The target is the ribonuclease P protein component.

Target sequence: MLERRFRFHGQGGLRWLYRKGRSVSNQHMSLKYSRNASRVHSRFTVVVTKKVYKAAAKRNRIRRRVYEIVRRHWQQIEAPYDIALTVRDPLALVMPPEELSQAVLGLLASARLLKNQQVEGGLK

Starting nanobody, numbered sequentially rather than by an antibody scheme: QVQLQESGGGLVQAGGSLRLSCAASGNTFSLYAMGWYRQAPGKEREFVAAISNRGKTEYADSVKGRFTISRDNAKNTVYLQMNSLKPEDTAVYYCASGFGNYWGQGTQVTVSS

Folding the sequences together gives this model.
């Protein structure tokens, strides 16, 4: 699980990021990000709305799975950024771990937020 | 690169049944989660059903109890059995894998009242 100090919460920060941040997406999820030069470390949040699953347990499982991917690769993620990853597709609940990891890392690579790009699954 | 081809759509009366198929190319099909999605005219594409590589399933609330997703890894095929069809089920149905940004070409399902 990604350490709490690297996660961000609060509606104000998210509203600003969604208004001013850059965006990349794939068919399952989207990434909003903005450089935050007032900080030393990046901050990351995972958003899963009730439109994806009404059951909170399923939404929380998706969040935990994505946060674990982010934790495992934290050293490779550029800093200092505020980053929000929104999961839009219920398929994320049932993806094998390697498949979900490639989807998340592929978005980070598309945003140029990986220090060393890993070419698993091929990006065009 | 996985290629996906949907088939089995058609015109059916309300209350009827159809079975959709999605043939996948490539030799890693058994490693992927697969999903069915649909798009009605003027609407956004919506999730219908998903099946994990090991056979665990998830359904949209609107189709639960009426639709069944299944897979046959020997044939590289995922299926959607659609029973008790309603006019609201009218859409182009697409399959997709969880890996990458690839959709099949879609198959039209039309449910008349």
């Amino acid at each position: 699980m990604l350490e709490r100090r690297f996660r961000f919460h609060g509606q104000g920060g998210l509203r600003w990021l969604y208004r001013k941040g850059r965006s990349v997406s794939n068919q399952h999820m989207s990434l909003k990000y903005s450089r935050n030069a007032s900080r030393v470390h990046s901050r990351f949040t995972v958003v899963v709305t009730k439109k994806v699953y009404k059951a909170a347990a399923k939404r929380n499982r998706i969040r935990r799975r994505v946060y674990e991917i982010v934790r495992r690769h934290w050293q490779q993620i550029e800093a200092p950024y505020d980053i929000a990853l929104t999961v839009r597709d219920p398929l994320a609940l049932v993806m094998p771990p390697e498949e979900l990891s490639q989807a998340v890392l592929g978005l980070l690579a598309s945003a140029r937020l990986l220090k060393n790009q890993q070419v698993e699954g091929g990006l065009k | 690169q996985v290629q996906l081809q949907e088939s089995g759509g058609g015109l059916v009366q309300a209350g009827g049944s159809l079975r959709l198929s999605c043939a996948a190319s490539g030799n890693t099909f058994s490693l992927y989660a697969m999903g069915w999605y649909r798009q009605a005219p003027g609407k956004e594409r919506e999730f219908v059903a998903a099946i994990s590589n090991r056979g665990k399933t998830e359904y949209a609330d609107s189709v639960k109890g009426r639709f069944t997703i299944s897979r046959d890894n020997a044939k590289n095929t995922v299926y959607l059995q659609m029973n008790s069809l309603k006019p609201e089920d009218t859409a182009v149905y697409y399959c997709a894998s969880g890996f990458g940004n690839y959709w099949g070409q879609g198959t039209q399902v039309t449910v008349s009242s």

Nothing here was measured: the structures and the effects on binding are all computed predictions.

For the variant with binder mutations Asn53 to Tyr and Phe99 to Lys, predicted binding strength shrinks sharply relative to the starting design, our initial template. In the template, CDR2 residue Asn53 rests against target Pro96, while CDR3 residue Phe99 lies against target Gln102 and hydrogen-bonds through its backbone to target Glu99. The variant cannot be placed reliably on the target, and neither mutation can be blamed alone.

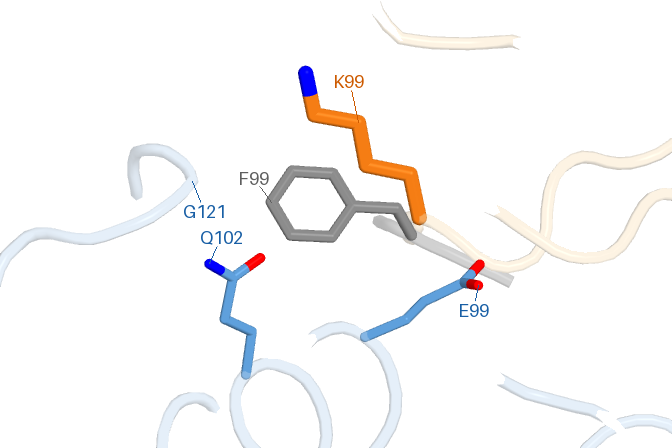
Phe99 to Lys, overlaid on the template's pose near target Glu99 and Gln102, with the old side chain gray, the new one orange and target residues blue. Dashes in these pictures mark polar contacts in a single prediction; some don't hold up in repeat predictions, and the text doesn't count them.

Leu31 to Met with Gly35 to Val, both in CDR1, greatly reduces predicted target engagement. Leu31 only grazes target Pro96 and Glu99, as Gly35 does target Leu91. No dependable arrangement emerges for the variant. Valine may need room that glycine does not, but the pair leaves that untested.

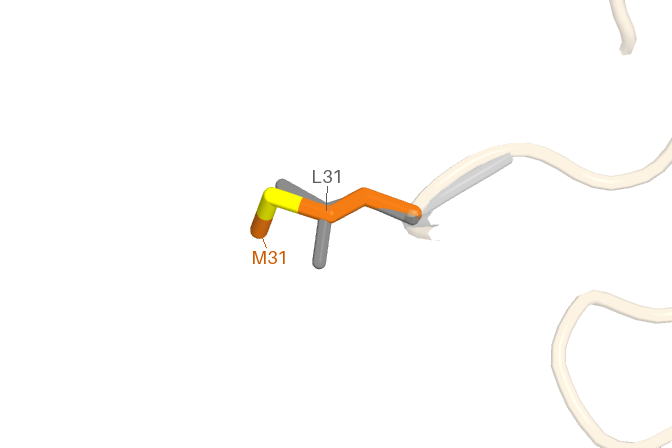
Leu31 to Met, overlaid on the template's pose, with no target residue close enough to draw.

The complex bearing Gly98 to Lys is predicted to be far looser than the template's. This CDR3 glycine makes backbone hydrogen bonds to target His28 and Glu99, whereas the lysine variant has no clear binding position. Having no side chain probably lets the loop approach closely.

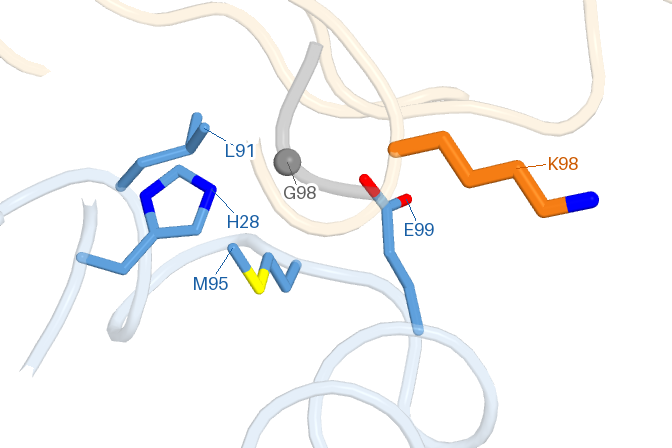
Gly98 to Lys among target His28, Leu91, Met95 and Glu99.

For the Leu31 to Phe variant, computed binding strength falls. Both side chains merely brush target Pro96 and Glu99, so the ring adds no evident contact, and the contacts do not explain the loss.

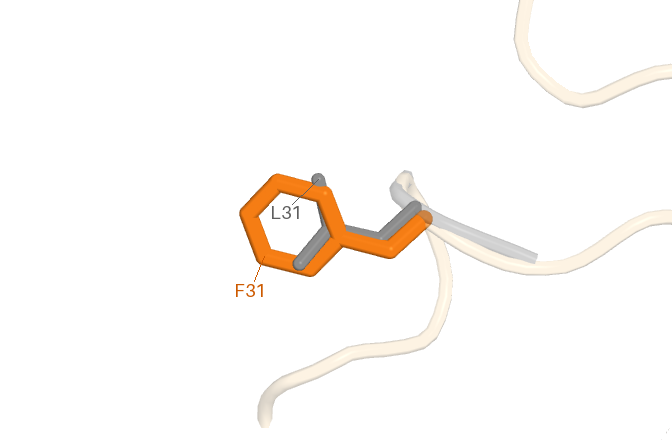
Leu31 to Phe, with no target residue near enough to show.

Ser97 to Gly with Gly98 to Ser, in CDR3, reduces modelled engagement. Position 97 trades light contacts for a backbone hydrogen bond to target Gln27. Ser98 leans on target Met95 and Glu99 but lacks glycine's backbone bonds. Binder Ala33 and Phe99 also lose their backbone bonds to target Glu99, and binder Asn53 leaves target Pro96. These losses seem to outweigh closer contact between binder Asp61 and target Lys54.

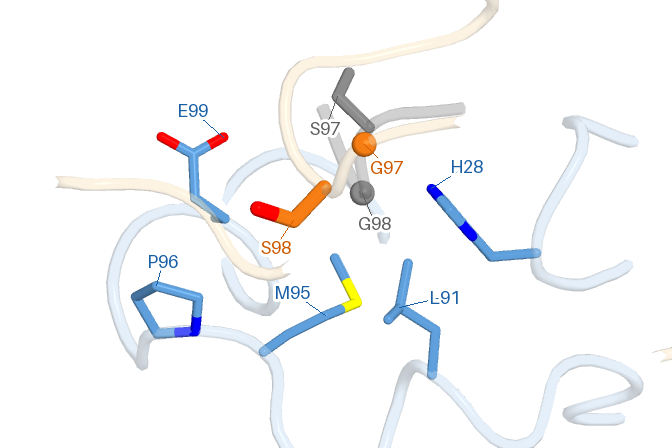
Ser97 to Gly and Gly98 to Ser beside target His28, Met95 and Glu99.

With Gly98 to Gln, the complex is expected to be much looser. Glycine's backbone bonds to target His28 and Glu99 give way to an uncertain placement. Glutamine is neutral, which suggests that lysine's trouble here goes beyond charge.

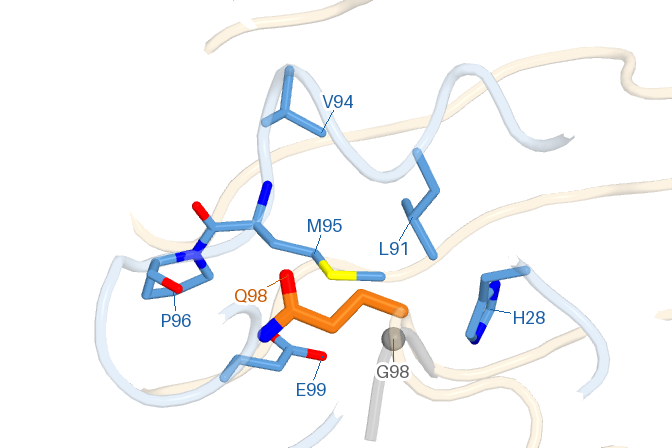
Gly98 to Gln, overlaid on the template's pose near target His28, Leu91, Met95 and Glu99.

For the Ser52 to Thr variant, predicted binding strength drops steeply. Ser52, in CDR2, sits against target Val94, and with threonine no reliable complex is found. The extra methyl group may crowd a snug site or disturb the loop.

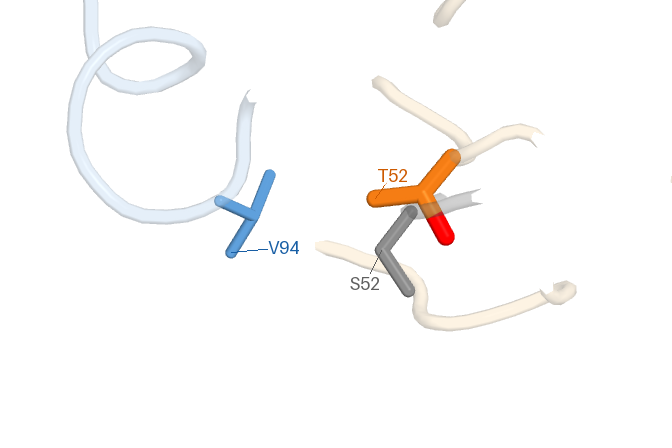
Ser52 to Thr next to target Val94.

Tyr32 to Trp with Gly98 to Asp severely reduces computed engagement. In the template, the CDR1 tyrosine and the backbone of Gly98 both meet target Glu99. The variant's contacts are uncertain. Aspartate could repel that glutamate, although added bulk at either position could also matter.

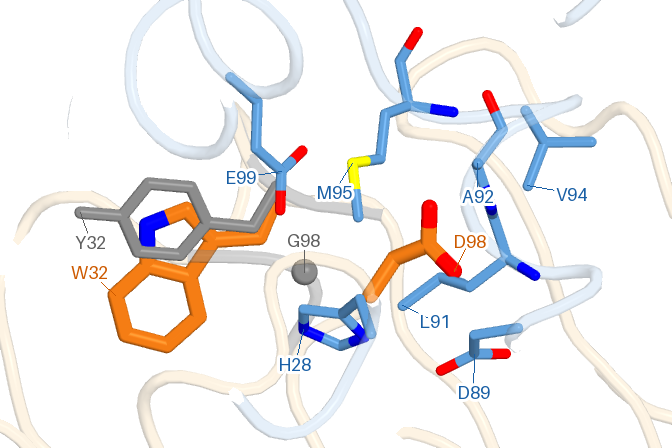
Tyr32 to Trp and Gly98 to Asp, overlaid on the template's pose near target His28, Leu91 and Glu99.

The complex bearing Glu58 to Leu and Asn101 to Gly is predicted to be tighter, and this variant becomes the template. In CDR2, leucine gives up glutamate's salt bridge to target Lys58, keeps contact with target Tyr53 and Leu93, and adds target Pro90, a largely nonpolar patch that plausibly suits it. In CDR3, Asn101 skims target Asn26 and Gln27, and glycine only the latter. Binder framework residue Glu44 also gains a salt bridge to target Lys51. The credit cannot be divided between the mutations.

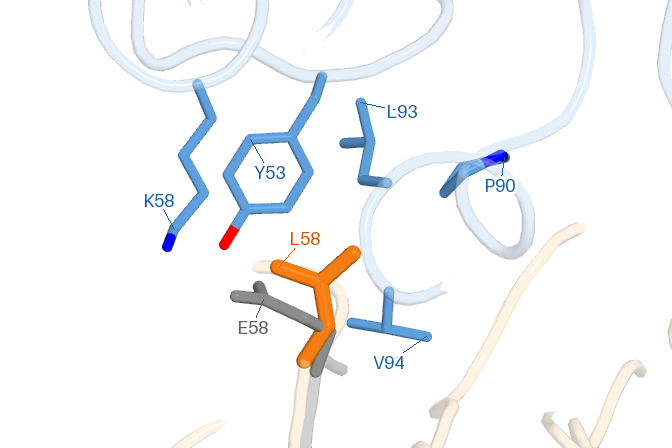
Glu58 to Leu among target Tyr53, Lys58, Pro90 and Leu93.

For the variant with Tyr32 to Asp and Phe99 to Tyr, modelled binding strength shrinks greatly. In this template, Tyr32 lies against target Glu99, while Phe99 lightly touches target Glu99 and Gln102. The variant has no trustworthy placement. Repulsion between the new aspartate and target Glu99 is one possible cause.

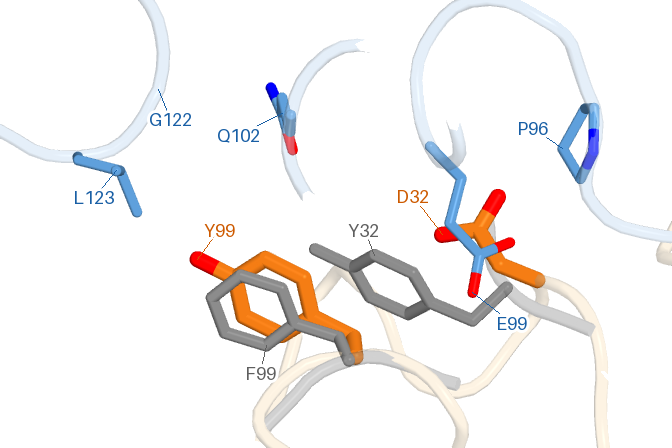
Tyr32 to Asp and Phe99 to Tyr, overlaid on the template's pose near target Pro96, Glu99 and Gln102.

Leu31 to Ile with Leu58 to Met lowers predicted engagement. Position 31 stays peripheral. Methionine keeps leucine's partners and reaches target Val94, and binder Phe99 settles against target Glu99, but binder Glu44 loses its salt bridge to target Lys51. More contact need not mean a better fit.

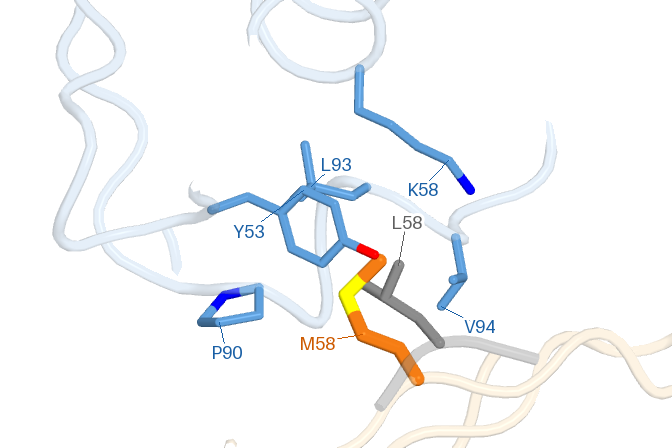
Leu58 to Met among target Tyr53, Pro90, Leu93 and Val94.

With Asn53 to Trp and Gly98 to Ala, the computed complex is far looser. The template has Asn53 against target Pro96 and Gly98 bonded through its backbone to target His28; the variant cannot be positioned with confidence. Even a methyl group may be too much at 98, though tryptophan could equally be responsible.

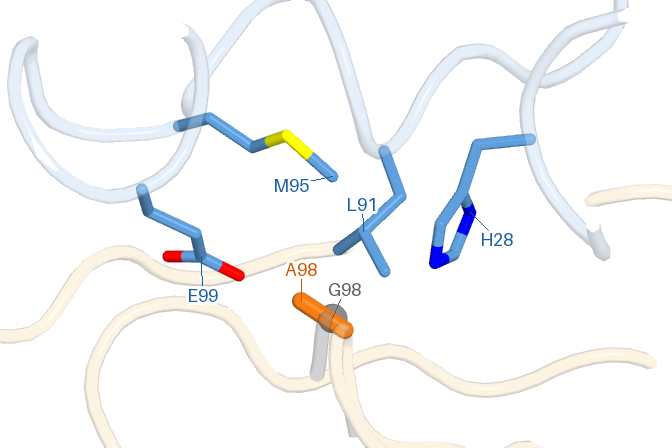
Gly98 to Ala, overlaid on the template's pose near target His28, Leu91, Met95 and Glu99.

For the variant with Tyr32 to His and Gly100 to Ser, predicted binding strength grows, making it the template. Histidine hydrogen-bonds to target Glu99, which tyrosine simply rests against. In CDR3, Ser100 brushes target Gln27, where glycine has no steady contact. Both put polar groups near polar partners, and either may contribute.

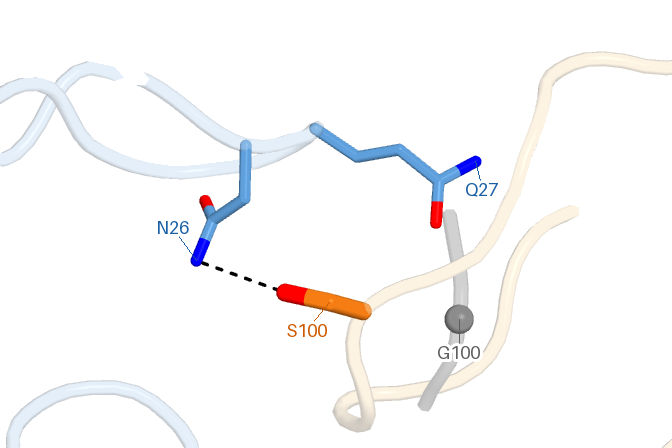
Gly100 to Ser beside target Asn26 and Gln27.

Leu31 to Phe with Ser52 to Tyr sharply reduces expected engagement. Leu31 is marginal to the template's interface, Ser52 touches target Val94, and the variant's placement is unresolved. Phe31 was unfavorable alone, but the earlier threonine result suggests that tyrosine also overfills position 52.

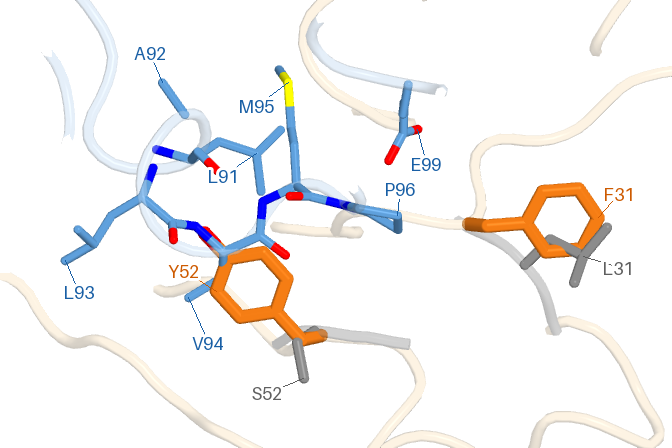
Leu31 to Phe and Ser52 to Tyr, overlaid on the template's pose near target Val94, Pro96 and Glu99.

The complex bearing Gly98 to Leu is predicted to be much looser. Glycine's backbone here bonds to target Glu99, while leucine yields no convincing arrangement. Charged, polar and hydrophobic replacements have now all fared badly, pointing to limited space or a backbone shape that favors glycine.

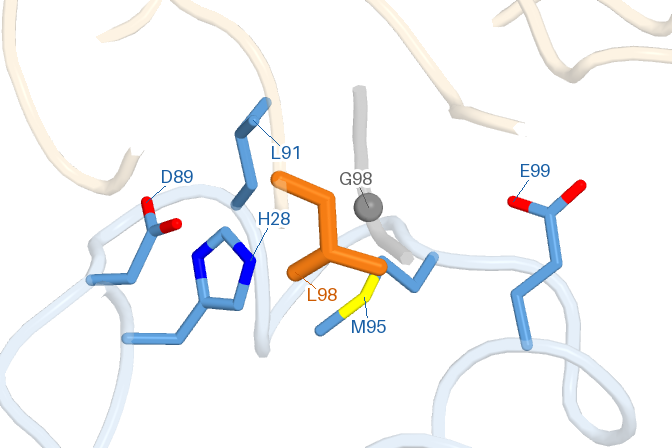
Gly98 to Leu among target His28, Leu91, Met95 and Glu99.

For the Phe99 to Val variant, computed binding strength rises, and it becomes the template. Valine keeps the contact with target Gln102 but gives up phenylalanine's packing and backbone bond with target Glu99. Binder His32 also loses its hydrogen bond to that glutamate. The contacts do not explain the gain; perhaps a smaller side chain lets CDR3 settle more comfortably.

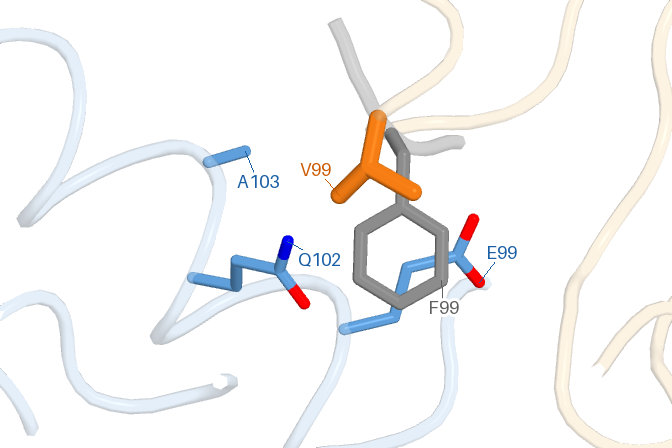
Phe99 to Val beside target Glu99, Gln102 and Ala103.

Leu58 to Arg reduces predicted engagement. Leucine's contacts with target Tyr53, Pro90 and Leu93 disappear, and arginine brings a positive charge close to target Lys58. Lost packing and repulsion probably outweigh the restored hydrogen bond between binder His32 and target Glu99.

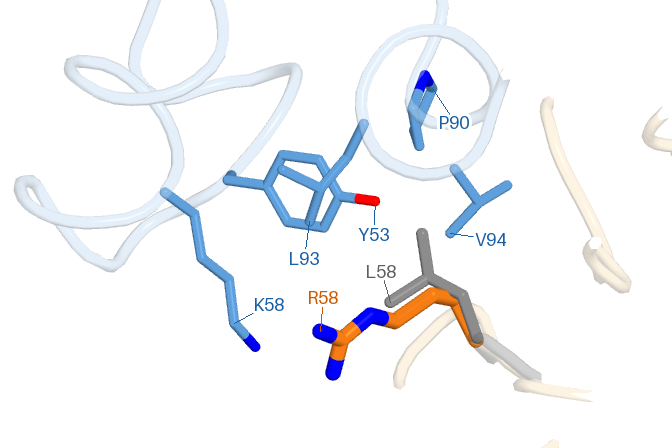
Leu58 to Arg among target Tyr53, Lys58, Pro90 and Leu93.

With Asn53 to Trp and Ser100 to Glu, the modelled complex is far looser. Tryptophan keeps the contact with target Pro96 and adds target Met95. Where Ser100 hydrogen-bonds to target Gln27, glutamate bonds to that residue's backbone and lies against it and target Asn26. The neighboring binder backbone switches target partners, Ser97 from His28 to Gln27 and Gly98 from Glu99 to His28. Binder Val99 leaves target Gln102, although binder His32 regains its bond to target Glu99. This CDR3 rearrangement may be the cost, but neither mutation is isolated.

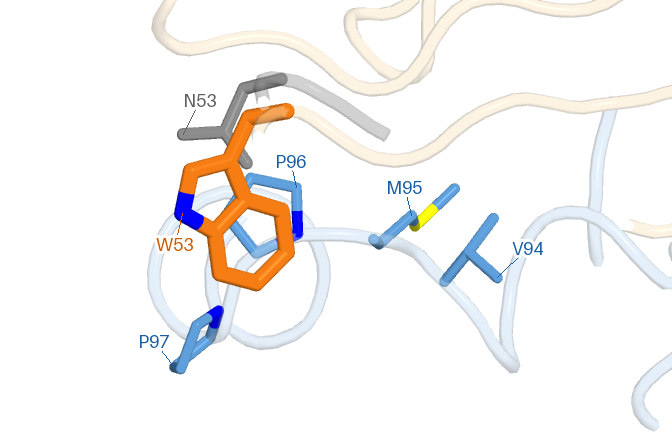
Asn53 to Trp beside target Val94, Met95, Pro96 and Pro97.

The best design overall carries Tyr32 to His, Glu58 to Leu, Phe99 to Val, Gly100 to Ser and Asn101 to Gly. It is predicted to bind far better than the start, with a confidently modelled interface.

Its sequence: QVQLQESGGGLVQAGGSLRLSCAASGNTFSLHAMGWYRQAPGKEREFVAAISNRGKTLYADSVKGRFTISRDNAKNTVYLQMNSLKPEDTAVYYCASGVSGYWGQGTQVTVSS

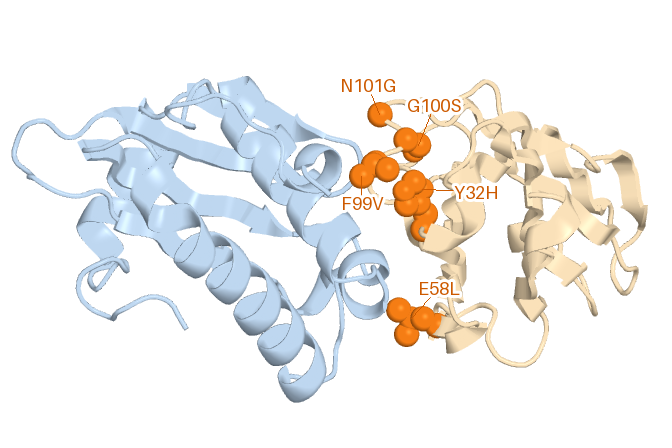
The whole final complex, with the target pale blue, the binder pale orange and side chains that differ from the start as orange spheres.

The predictions favor a binder that covers the target's largely nonpolar stretch from Pro90 to Pro96. Binder Ala33 meets target Leu91, Val94 and Met95; binder Phe47 meets target Pro90; and the binder's compact Ser52 and Asn53 meet target Val94 and Pro96, respectively. At binder position 58, hydrophobic leucine appears best suited, of the residues tried, to target Tyr53, Pro90 and Leu93.

Polar contacts surround this patch. Binder Tyr37 hydrogen-bonds to target Asp89, and binder Glu44 and Asp61 pair with target Lys51 and Lys54, though none of these was varied. The binder's backbone holds target Glu99 through Ala33 and Gly98, target His28 through Ser97, and target Gln27 through Gly101 and Tyr102, with binder Ser100 and Trp103 also engaging that glutamine. Here the predictions favor glycine at 98 and compact valine at 99, with polar His32 and Ser100 supported as a pair.

They disfavor any side chain tried at binder position 98, larger residues at 52, phenylalanine at 31 and positive charge at 58. Large aromatics at 53 and an acid at 32 are also suspect, though only from paired mutations.